The target is the bacterial thiamine biosynthesis protein ThiS.

Target sequence: MQNAIKIHVNGEARTCRSGATVSDLLTELDIKTERVAVELNLEILDRAALGQRQIKDGDRVEIMSFIGGGSF

Starting antibody Fv (heavy-chain residues are prefixed H:, light-chain residues L: and target residues left bare, with each chain numbered sequentially): VH: EVQLQQSGPELVKPGASVKISCKASGYTFKKHDTHWVKQSHGKSLEWVGYTFLLLGLIGYNQKFKSKATLTLDNSSRTAYMELRSLTSEDSAVYYCVRFNNRYPTDGIYYWGQGTTLTVSS VL: DIKMTQSPSSMYASLGERVTITCKASQGISDYLSWFQQKPGKSPKTLIYRASNLKDGVPSRFSGSGSGQDYSLTISSLEYEDMGIYYCLQFDSVPLTFGAGTKLELK

Co-folded model of the target and the binder:
Amino acid sequence: MQNAIKIHVNGEARTCRSGATVSDLLTELDIKTERVAVELNLEILDRAALGQRQIKDGDRVEIMSFIGGGSF
Amino acid sequence: EVQLQQSGPELVKPGASVKISCKASGYTFKKHDTHWVKQSHGKSLEWVGYTFLLLGLIGYNQKFKSKATLTLDNSSRTAYMELRSLTSEDSAVYYCVRFNNRYPTDGIYYWGQGTTLTVSS
Amino acid sequence: DIKMTQSPSSMYASLGERVTITCKASQGISDYLSWFQQKPGKSPKTLIYRASNLKDGVPSRFSGSGSGQDYSLTISSLEYEDMGIYYCLQFDSVPLTFGAGTKLELK
């Protein structure tokens, strides 16, 4: 069996594969990165970090959308 | 419960400025956008702009950029809109509006009770 | 700026009638559209978010549909409490823009 980790996304429990990045999670949820900001364990992630930051077991992810799809 | 309590009605003279307040409760203030909307003649709705404290964002509708200044104070959970160089065309009801930024319920808006501004000589 | 063309500007309808209100965007808005109801002397209230999602506590007779540039709000069986002004709002791009509103009146 492939390794699965347990995380929380917007307060709801979810599994994802070991080694997934935050960007991989967003893709699984069908969320365009330019339309959201991500807070990982109370830290706002820079947009450039989304594809580099790996999700770990027990991580808490808050996904917040931008009004107007924000390019800032 | 999400609540937005705006300051009371204002009667002002042309050329003056006014600062409308919007006190928020029932949510984490810095994690959600605060928007301002002008309603003219009881119907016409125009977006003025917004603030998003957590990300340090401020955006204005270009139509209002020289008219309005949006500020906020996280410690008091209060957003402000200052309107300057008032004319009769600024007479309207102004709403502060909290946008729900939390995916996937984005697009839900919670409106304050409105502040009536009357500009008269 | 994205122009939202809302139709009709006003309408009369009978109790129990199916009512449809439309909004057309000047460009695609990818379902970033919400519908509001405003009763006289009251603040607007959200009915539908993200084009088709019913907000909790809103009666199931309300529904939203559409995609791209073309969106509709439907009331399956009109009730007295549904009288008021209905607006769409796009939140795909700043500046956010509203439809001009549809006043719904009892026939």

The structures and binding effects described here may be plausible, but all are computed and none is measured.

Q: H:N100 in CDR-H3 only grazes S65, and L:S93 in CDR-L3 only grazes G68. Where does the H:N100G/L:S93D variant land relative to the starting design?

A: On par, as predicted. H:G100 has no stable target contact, L:D93 remains marginal to G68, and H:N101 loses a hydrogen bond to the S65 backbone. Both positions probably lie too far from the target to matter much. The starting design remains the current lead.

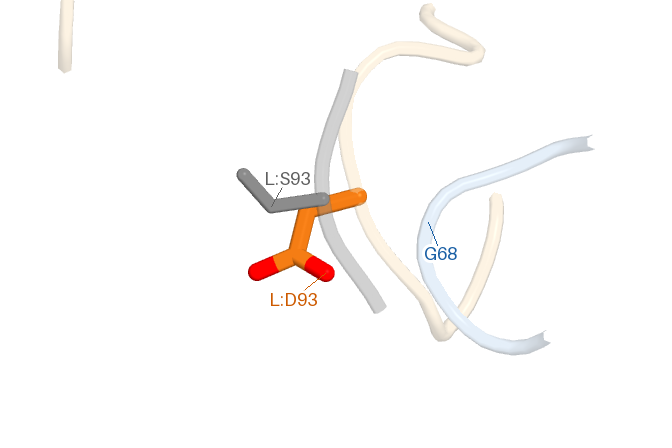
L:S93D beside G68, with the old side chain gray, the new one orange and the target blue. The close-ups each come from a single predicted structure, whose polar contacts are dashed; the text follows the consensus of the predictions, so the two can differ.

Q: In CDR-H2, H:Y50 brushes F72, while H:L55 rests against A37, I44 and F66. Is the predicted effect of H:Y50K/H:L55Y on affinity positive, negative, or null?

A: Null, so neither mutation is kept. H:K50 hydrogen-bonds to the I67 backbone and lies against F72, and H:Y55 covers the same patch as leucine. This hydrophobic surface seems to accept a ring, although opposing effects of the two mutations cannot be excluded.

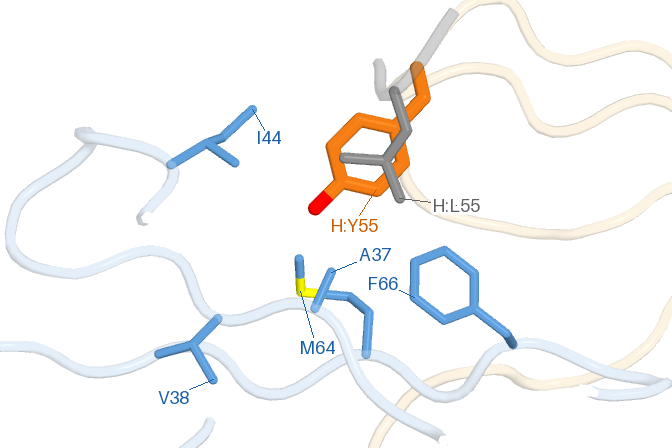
H:L55Y with A37, V38, I44, M64 and F66.

Q: H:L54 in CDR-H2 sits against I44 and M64. Is this binder improved by H:L54H?

A: It appears not; predicted binding hardly changes, and leucine stays. Histidine keeps both contacts and hydrogen-bonds to E39, while H:Y103 gains a bond to the L29 backbone. The new bonds may only repay the cost of taking polar groups out of water.

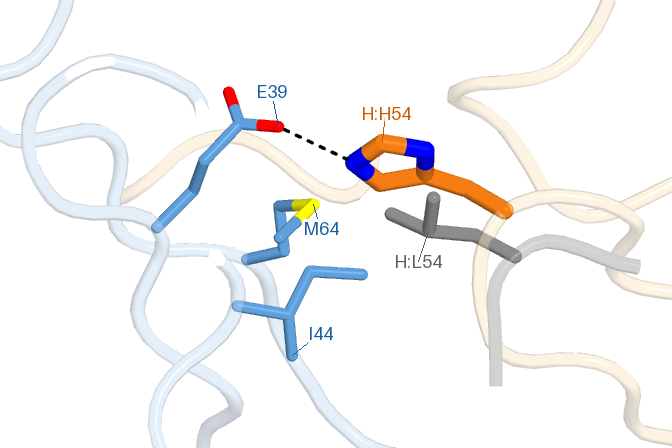
H:L54H with E39, I44 and M64.

Q: H:K31 in CDR-H1 forms a salt bridge with E39. Where does the H:K31D variant land relative to the current lead?

A: Level with it in the prediction, and it is set aside. Aspartate makes no lasting target contact, while H:L55 picks up F72. Since even charge reversal is tolerated, the salt bridge probably contributes little, as is common for ion pairs exposed to water.

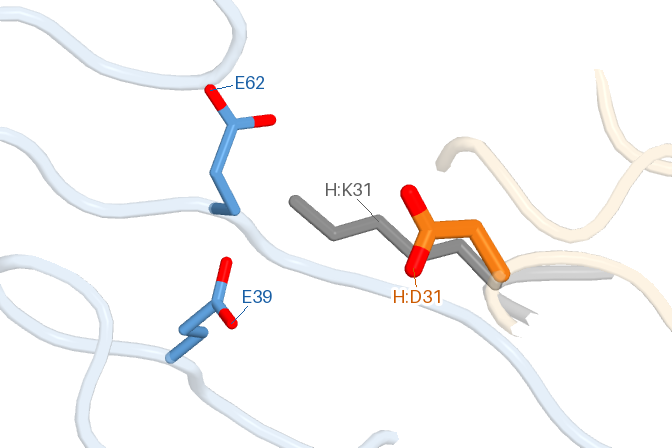
H:K31D with E39 and E62.

Q: H:F99 in CDR-H3 leans on I67, a target loop residue. Is the computed effect of H:F99L on affinity positive, negative, or null?

A: Null, and the lead stands. Leucine still reaches I67, suggesting that this contact needs no aromatic ring. Elsewhere, H:Y103 gains a hydrogen bond to the L29 backbone and H:N101 loses one to the S65 backbone.

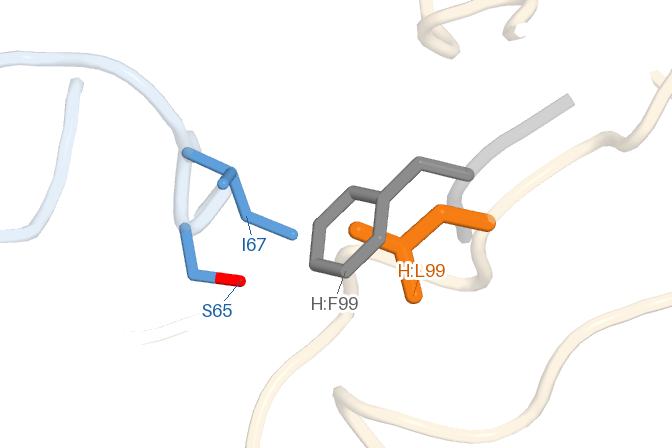
H:F99L with S65 and I67.

Q: Both H:F99 and L:L96, in CDR-L3, press against I67. Is this binder improved by H:F99Y/L:L96Q?

A: It appears not; the model shows no real change, and both mutations are dropped. Each new residue still touches I67, and tyrosine hydrogen-bonds to S65. However, H:Y103 loses its backbone pairing with I63, so gains and losses may cancel.

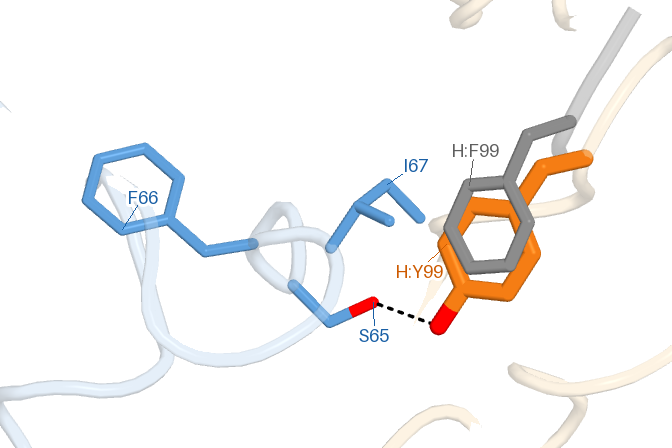
H:F99Y with S65, F66 and I67.

Q: H:N100 makes only glancing contact with S65. Where does H:N100G on its own land relative to the current lead?

A: On par in the calculation, so asparagine stays. As in the paired variant, glycine has no steady target contact and H:N101 gives up a hydrogen bond to the S65 backbone. Neither that bond nor the H:N100 side chain seems essential.

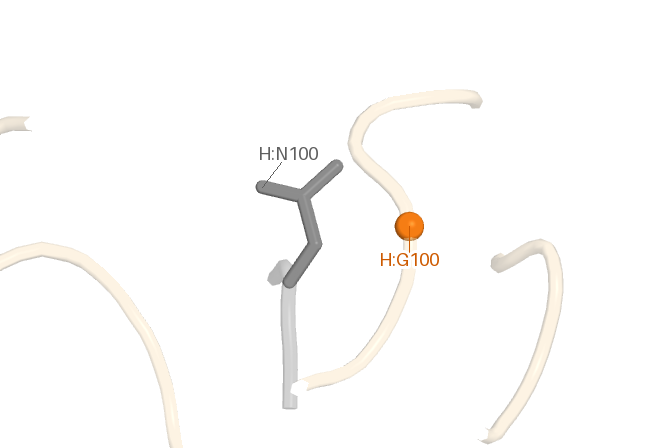
H:N100G, with no target residue near enough to be drawn.

Q: L:F91 in CDR-L3 also lies against I67. Is the predicted effect of L:F91L on affinity positive, negative, or null?

A: Null, leaving the lead as it is. Leucine preserves the I67 contact, so this ring too looks dispensable. H:L55 gains contact with F72, and the H:N101 backbone loses a hydrogen bond to S65.

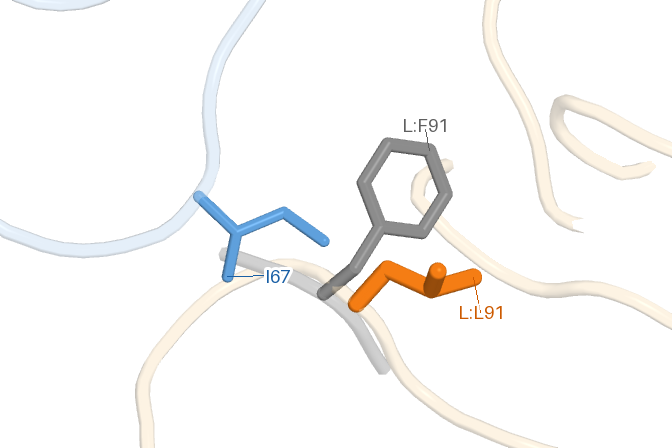
L:F91L beside I67.

Q: H:R102 in CDR-H3 lies against N10, hydrogen-bonds to its backbone and forms a salt bridge with E62, while L:F91 touches I67. Is this binder improved by H:R102L/L:F91A?

A: It appears so; predicted binding strengthens, and this variant becomes the current lead. H:L102 trades arginine's contacts for packing on M64, and H:K31 now pairs with E62 as well as E39. L:A91 only skims I67 and G68. Covering methionine with a nonpolar side chain may be worth more than the lost polar bonds, but neither mutation is tested alone, so the credit belongs to the pair.

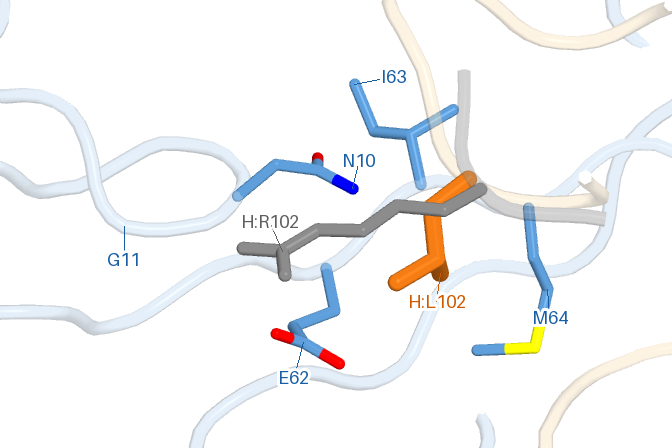
H:R102L with N10, G11, E62, I63 and M64.

Q: H:K31 now forms salt bridges with E39 and E62. Where does the H:K31Y variant land relative to the current lead?

A: Alongside it in the prediction, so lysine is retained. Tyrosine hydrogen-bonds to E39 and lies across E39, E62 and M64. With aspartate also tolerated earlier, this position seems to have little preference for any one chemistry.

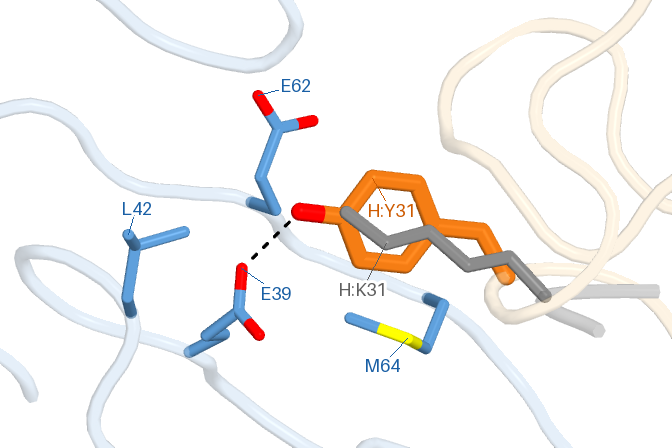
H:K31Y with E39, L42, E62 and M64.

Q: H:F99 still rests on I67. Is the modelled effect of H:F99R on affinity positive, negative, or null?

A: Null, and the lead is unchanged. Arginine keeps the I67 contact and hydrogen-bonds to the side chain and backbone of S65. H:Y50 gains a bond to the I67 backbone, H:L57 reaches F66 and H:N101 reaches M64. However, H:N101 and H:D106 each lose a hydrogen bond with S65, so arginine may simply be displacing existing partners.

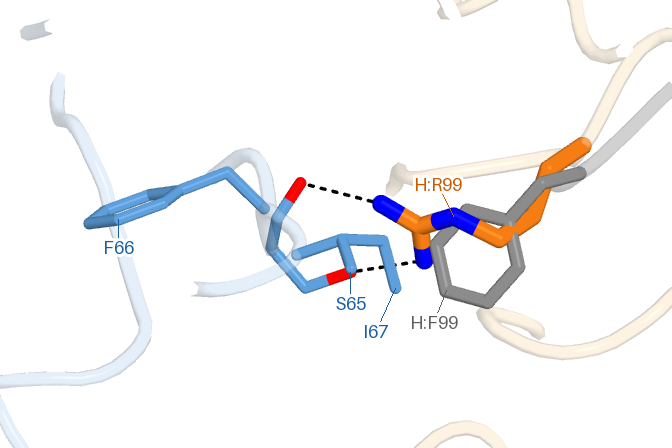
H:F99R with S65, F66 and I67.

Q: H:D106 in CDR-H3 sits against S65 and hydrogen-bonds to it. Is this binder improved by H:D106Q?

A: It appears not; predicted affinity stays about the same, and the mutation is not kept. Glutamine touches S65 without the hydrogen bond, while H:Y103 extends to V36 and M64 and H:L57 meets F66. The aspartate's charge and bond appear replaceable.

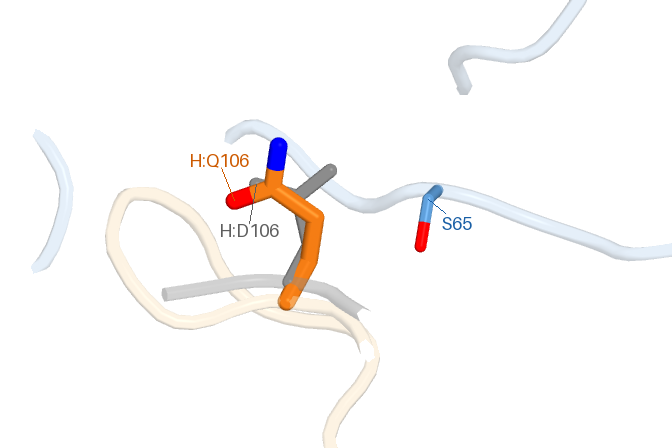
H:D106Q beside S65.

Q: H:D106G removes the side chain that touches and bonds to S65. Where does this variant land relative to the current lead?

A: Below it in the prediction, so it is discarded. Glycine scarcely reaches S65, and H:L102 shifts from M64 to N10. Since glutamine does without the hydrogen bond, a likelier cause is that glycine loosens CDR-H3 and unsettles its hydrophobic packing.

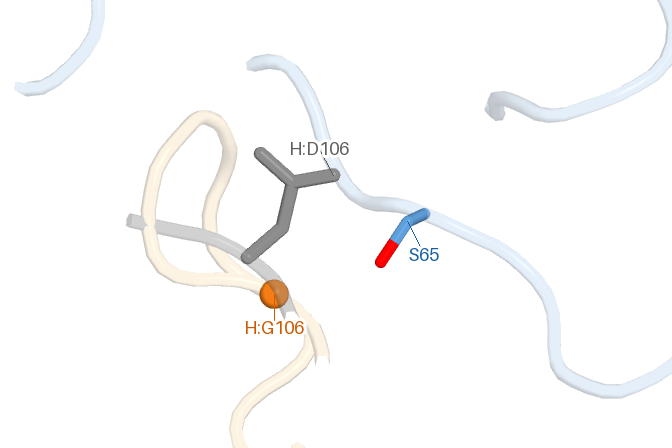
H:D106G beside S65.

Q: H:D106P replaces the same S65-bonding aspartate with proline. Is its predicted effect on affinity positive, negative, or null?

A: Positive, and this variant becomes the current lead. Proline itself hardly touches S65, while H:Y103 gains packing on V36 and M64. Those gains also accompany glutamine, so contacts alone do not explain the result. Proline restricts the backbone and may hold CDR-H3 in a shape suited to binding, which would fit glycine faring worse and glutamine making no difference.

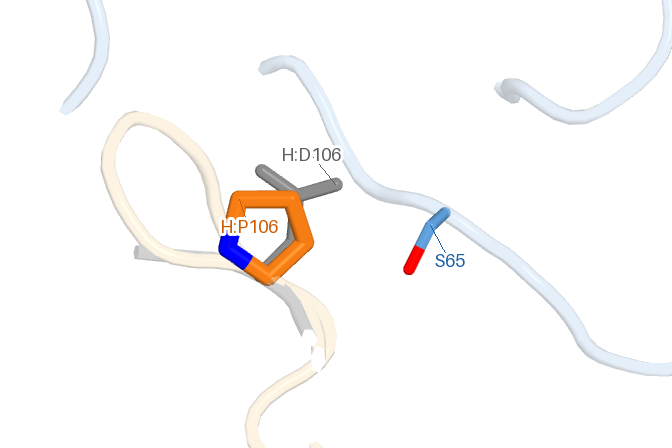
H:D106P beside S65.

Q: H:F99 contacts I67, and H:N101 in CDR-H3 hydrogen-bonds to S65 through both its backbone and its side chain. Is this binder improved by H:F99L/H:N101S?

A: It appears not; predicted binding worsens, and the lead stands. H:L99 still touches I67. H:S101 keeps the bonds to the S65 backbone, but its own backbone no longer bonds to the S65 side chain. H:L55 leaves I44, and H:F52 gains M64. The shorter serine is a reasonable suspect because H:F99L alone was neutral, but that was in the starting design, so the cause remains uncertain.

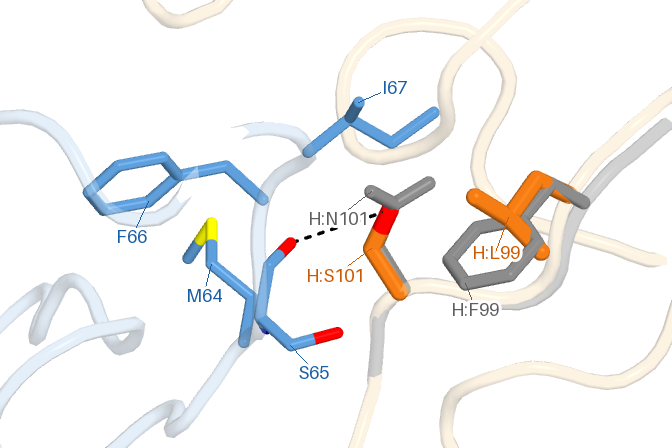
H:F99L/H:N101S with M64, S65, F66 and I67.

Q: H:L102 is seated against M64. Where does the H:L102F variant land relative to the current lead?

A: Far below it in the prediction, so leucine stays. Phenylalanine touches N10 and E62 as well as M64, but H:K31 loses its salt bridge with E62, H:Y103 leaves M64, and the backbone of L:D92 loses its hydrogen bond to R35. The broad, rigid ring probably crowds a site that flexible arginine and compact leucine can fit, shifting its neighbours.

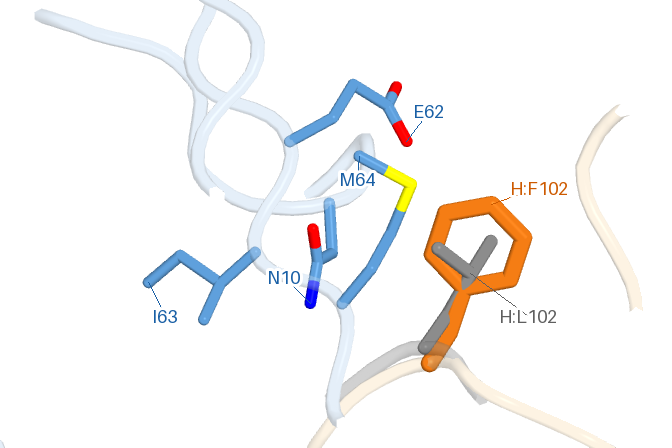
H:L102F with N10, E62, I63 and M64.

Q: H:F99 lies against I67 in a lead that now carries H:P106. Is the computed effect of H:F99R on affinity positive, negative, or null?

A: Positive, and the mutation is carried forward. Arginine keeps the I67 contact and hydrogen-bonds to S65, with no contacts lost elsewhere. Earlier it seemed to compete with H:D106 for S65, and proline may leave that partner free. Leucine cannot make such a bond, and tyrosine was tried only alongside H:D106. A mutation's value can therefore depend on its neighbours.

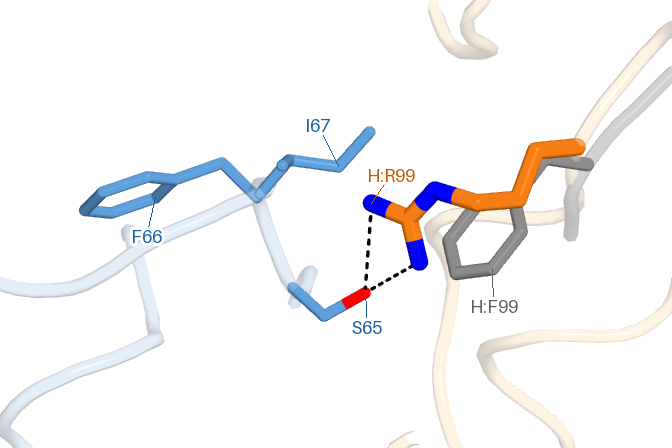
H:F99R with S65, F66 and I67 in the design carrying H:P106.

The best design overall carries H:F99R/H:R102L/H:D106P/L:F91A. It is predicted to bind far better than the starting design, although its modelled interface is only moderately confident.

Final sequence: VH: EVQLQQSGPELVKPGASVKISCKASGYTFKKHDTHWVKQSHGKSLEWVGYTFLLLGLIGYNQKFKSKATLTLDNSSRTAYMELRSLTSEDSAVYYCVRRNNLYPTPGIYYWGQGTTLTVSS VL: DIKMTQSPSSMYASLGERVTITCKASQGISDYLSWFQQKPGKSPKTLIYRASNLKDGVPSRFSGSGSGQDYSLTISSLEYEDMGIYYCLQADSVPLTFGAGTKLELK

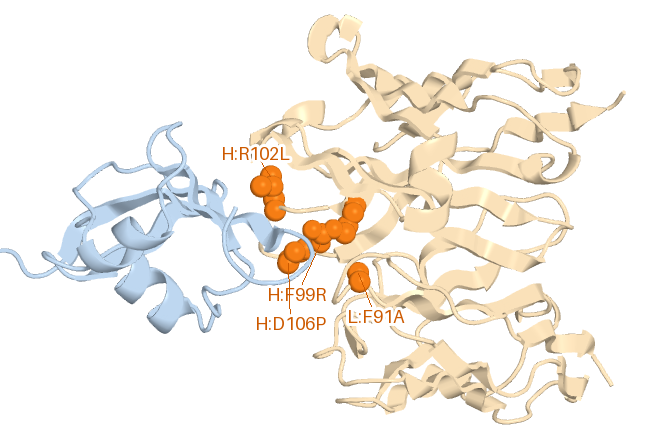
The whole final complex, with the target pale blue, the binder pale orange and the side chains that differ from the start as orange spheres.

Against ThiS, the predictions favor a well-ordered CDR-H3 laid along the strand from I63 to S65. H:N101 and H:Y103 pair their backbones with S65 and I63, and the tyrosine ring spreads over I31, V36 and I63 to S65. Asparagine is the safer choice at H:101. The favored neighbours are a compact hydrophobic residue at H:102 to cover M64 (leucine, introduced together with L:A91), proline at H:106 and, with that proline present, a long hydrogen-bond donor at H:99 that reaches S65 while lying against I67.

Around this core, the modelled interface uses hydrophobic side chains at H:F52, H:L54 and H:L55 to cover A37, I44, M64, F66 and F72, and at L:L96 to meet I67. L:Y32 lies against R35, and the acidic L:D92 pairs with its charge, though neither is tested by mutation. H:31, H:100 and L:93 appear permissive.

The predictions argue against a bulky ring at H:102, glycine at H:106 and the H:F99L/H:N101S pair. They also give little reason to chase extra bonds to E39 and E62, or to accept a new contact that displaces existing ones.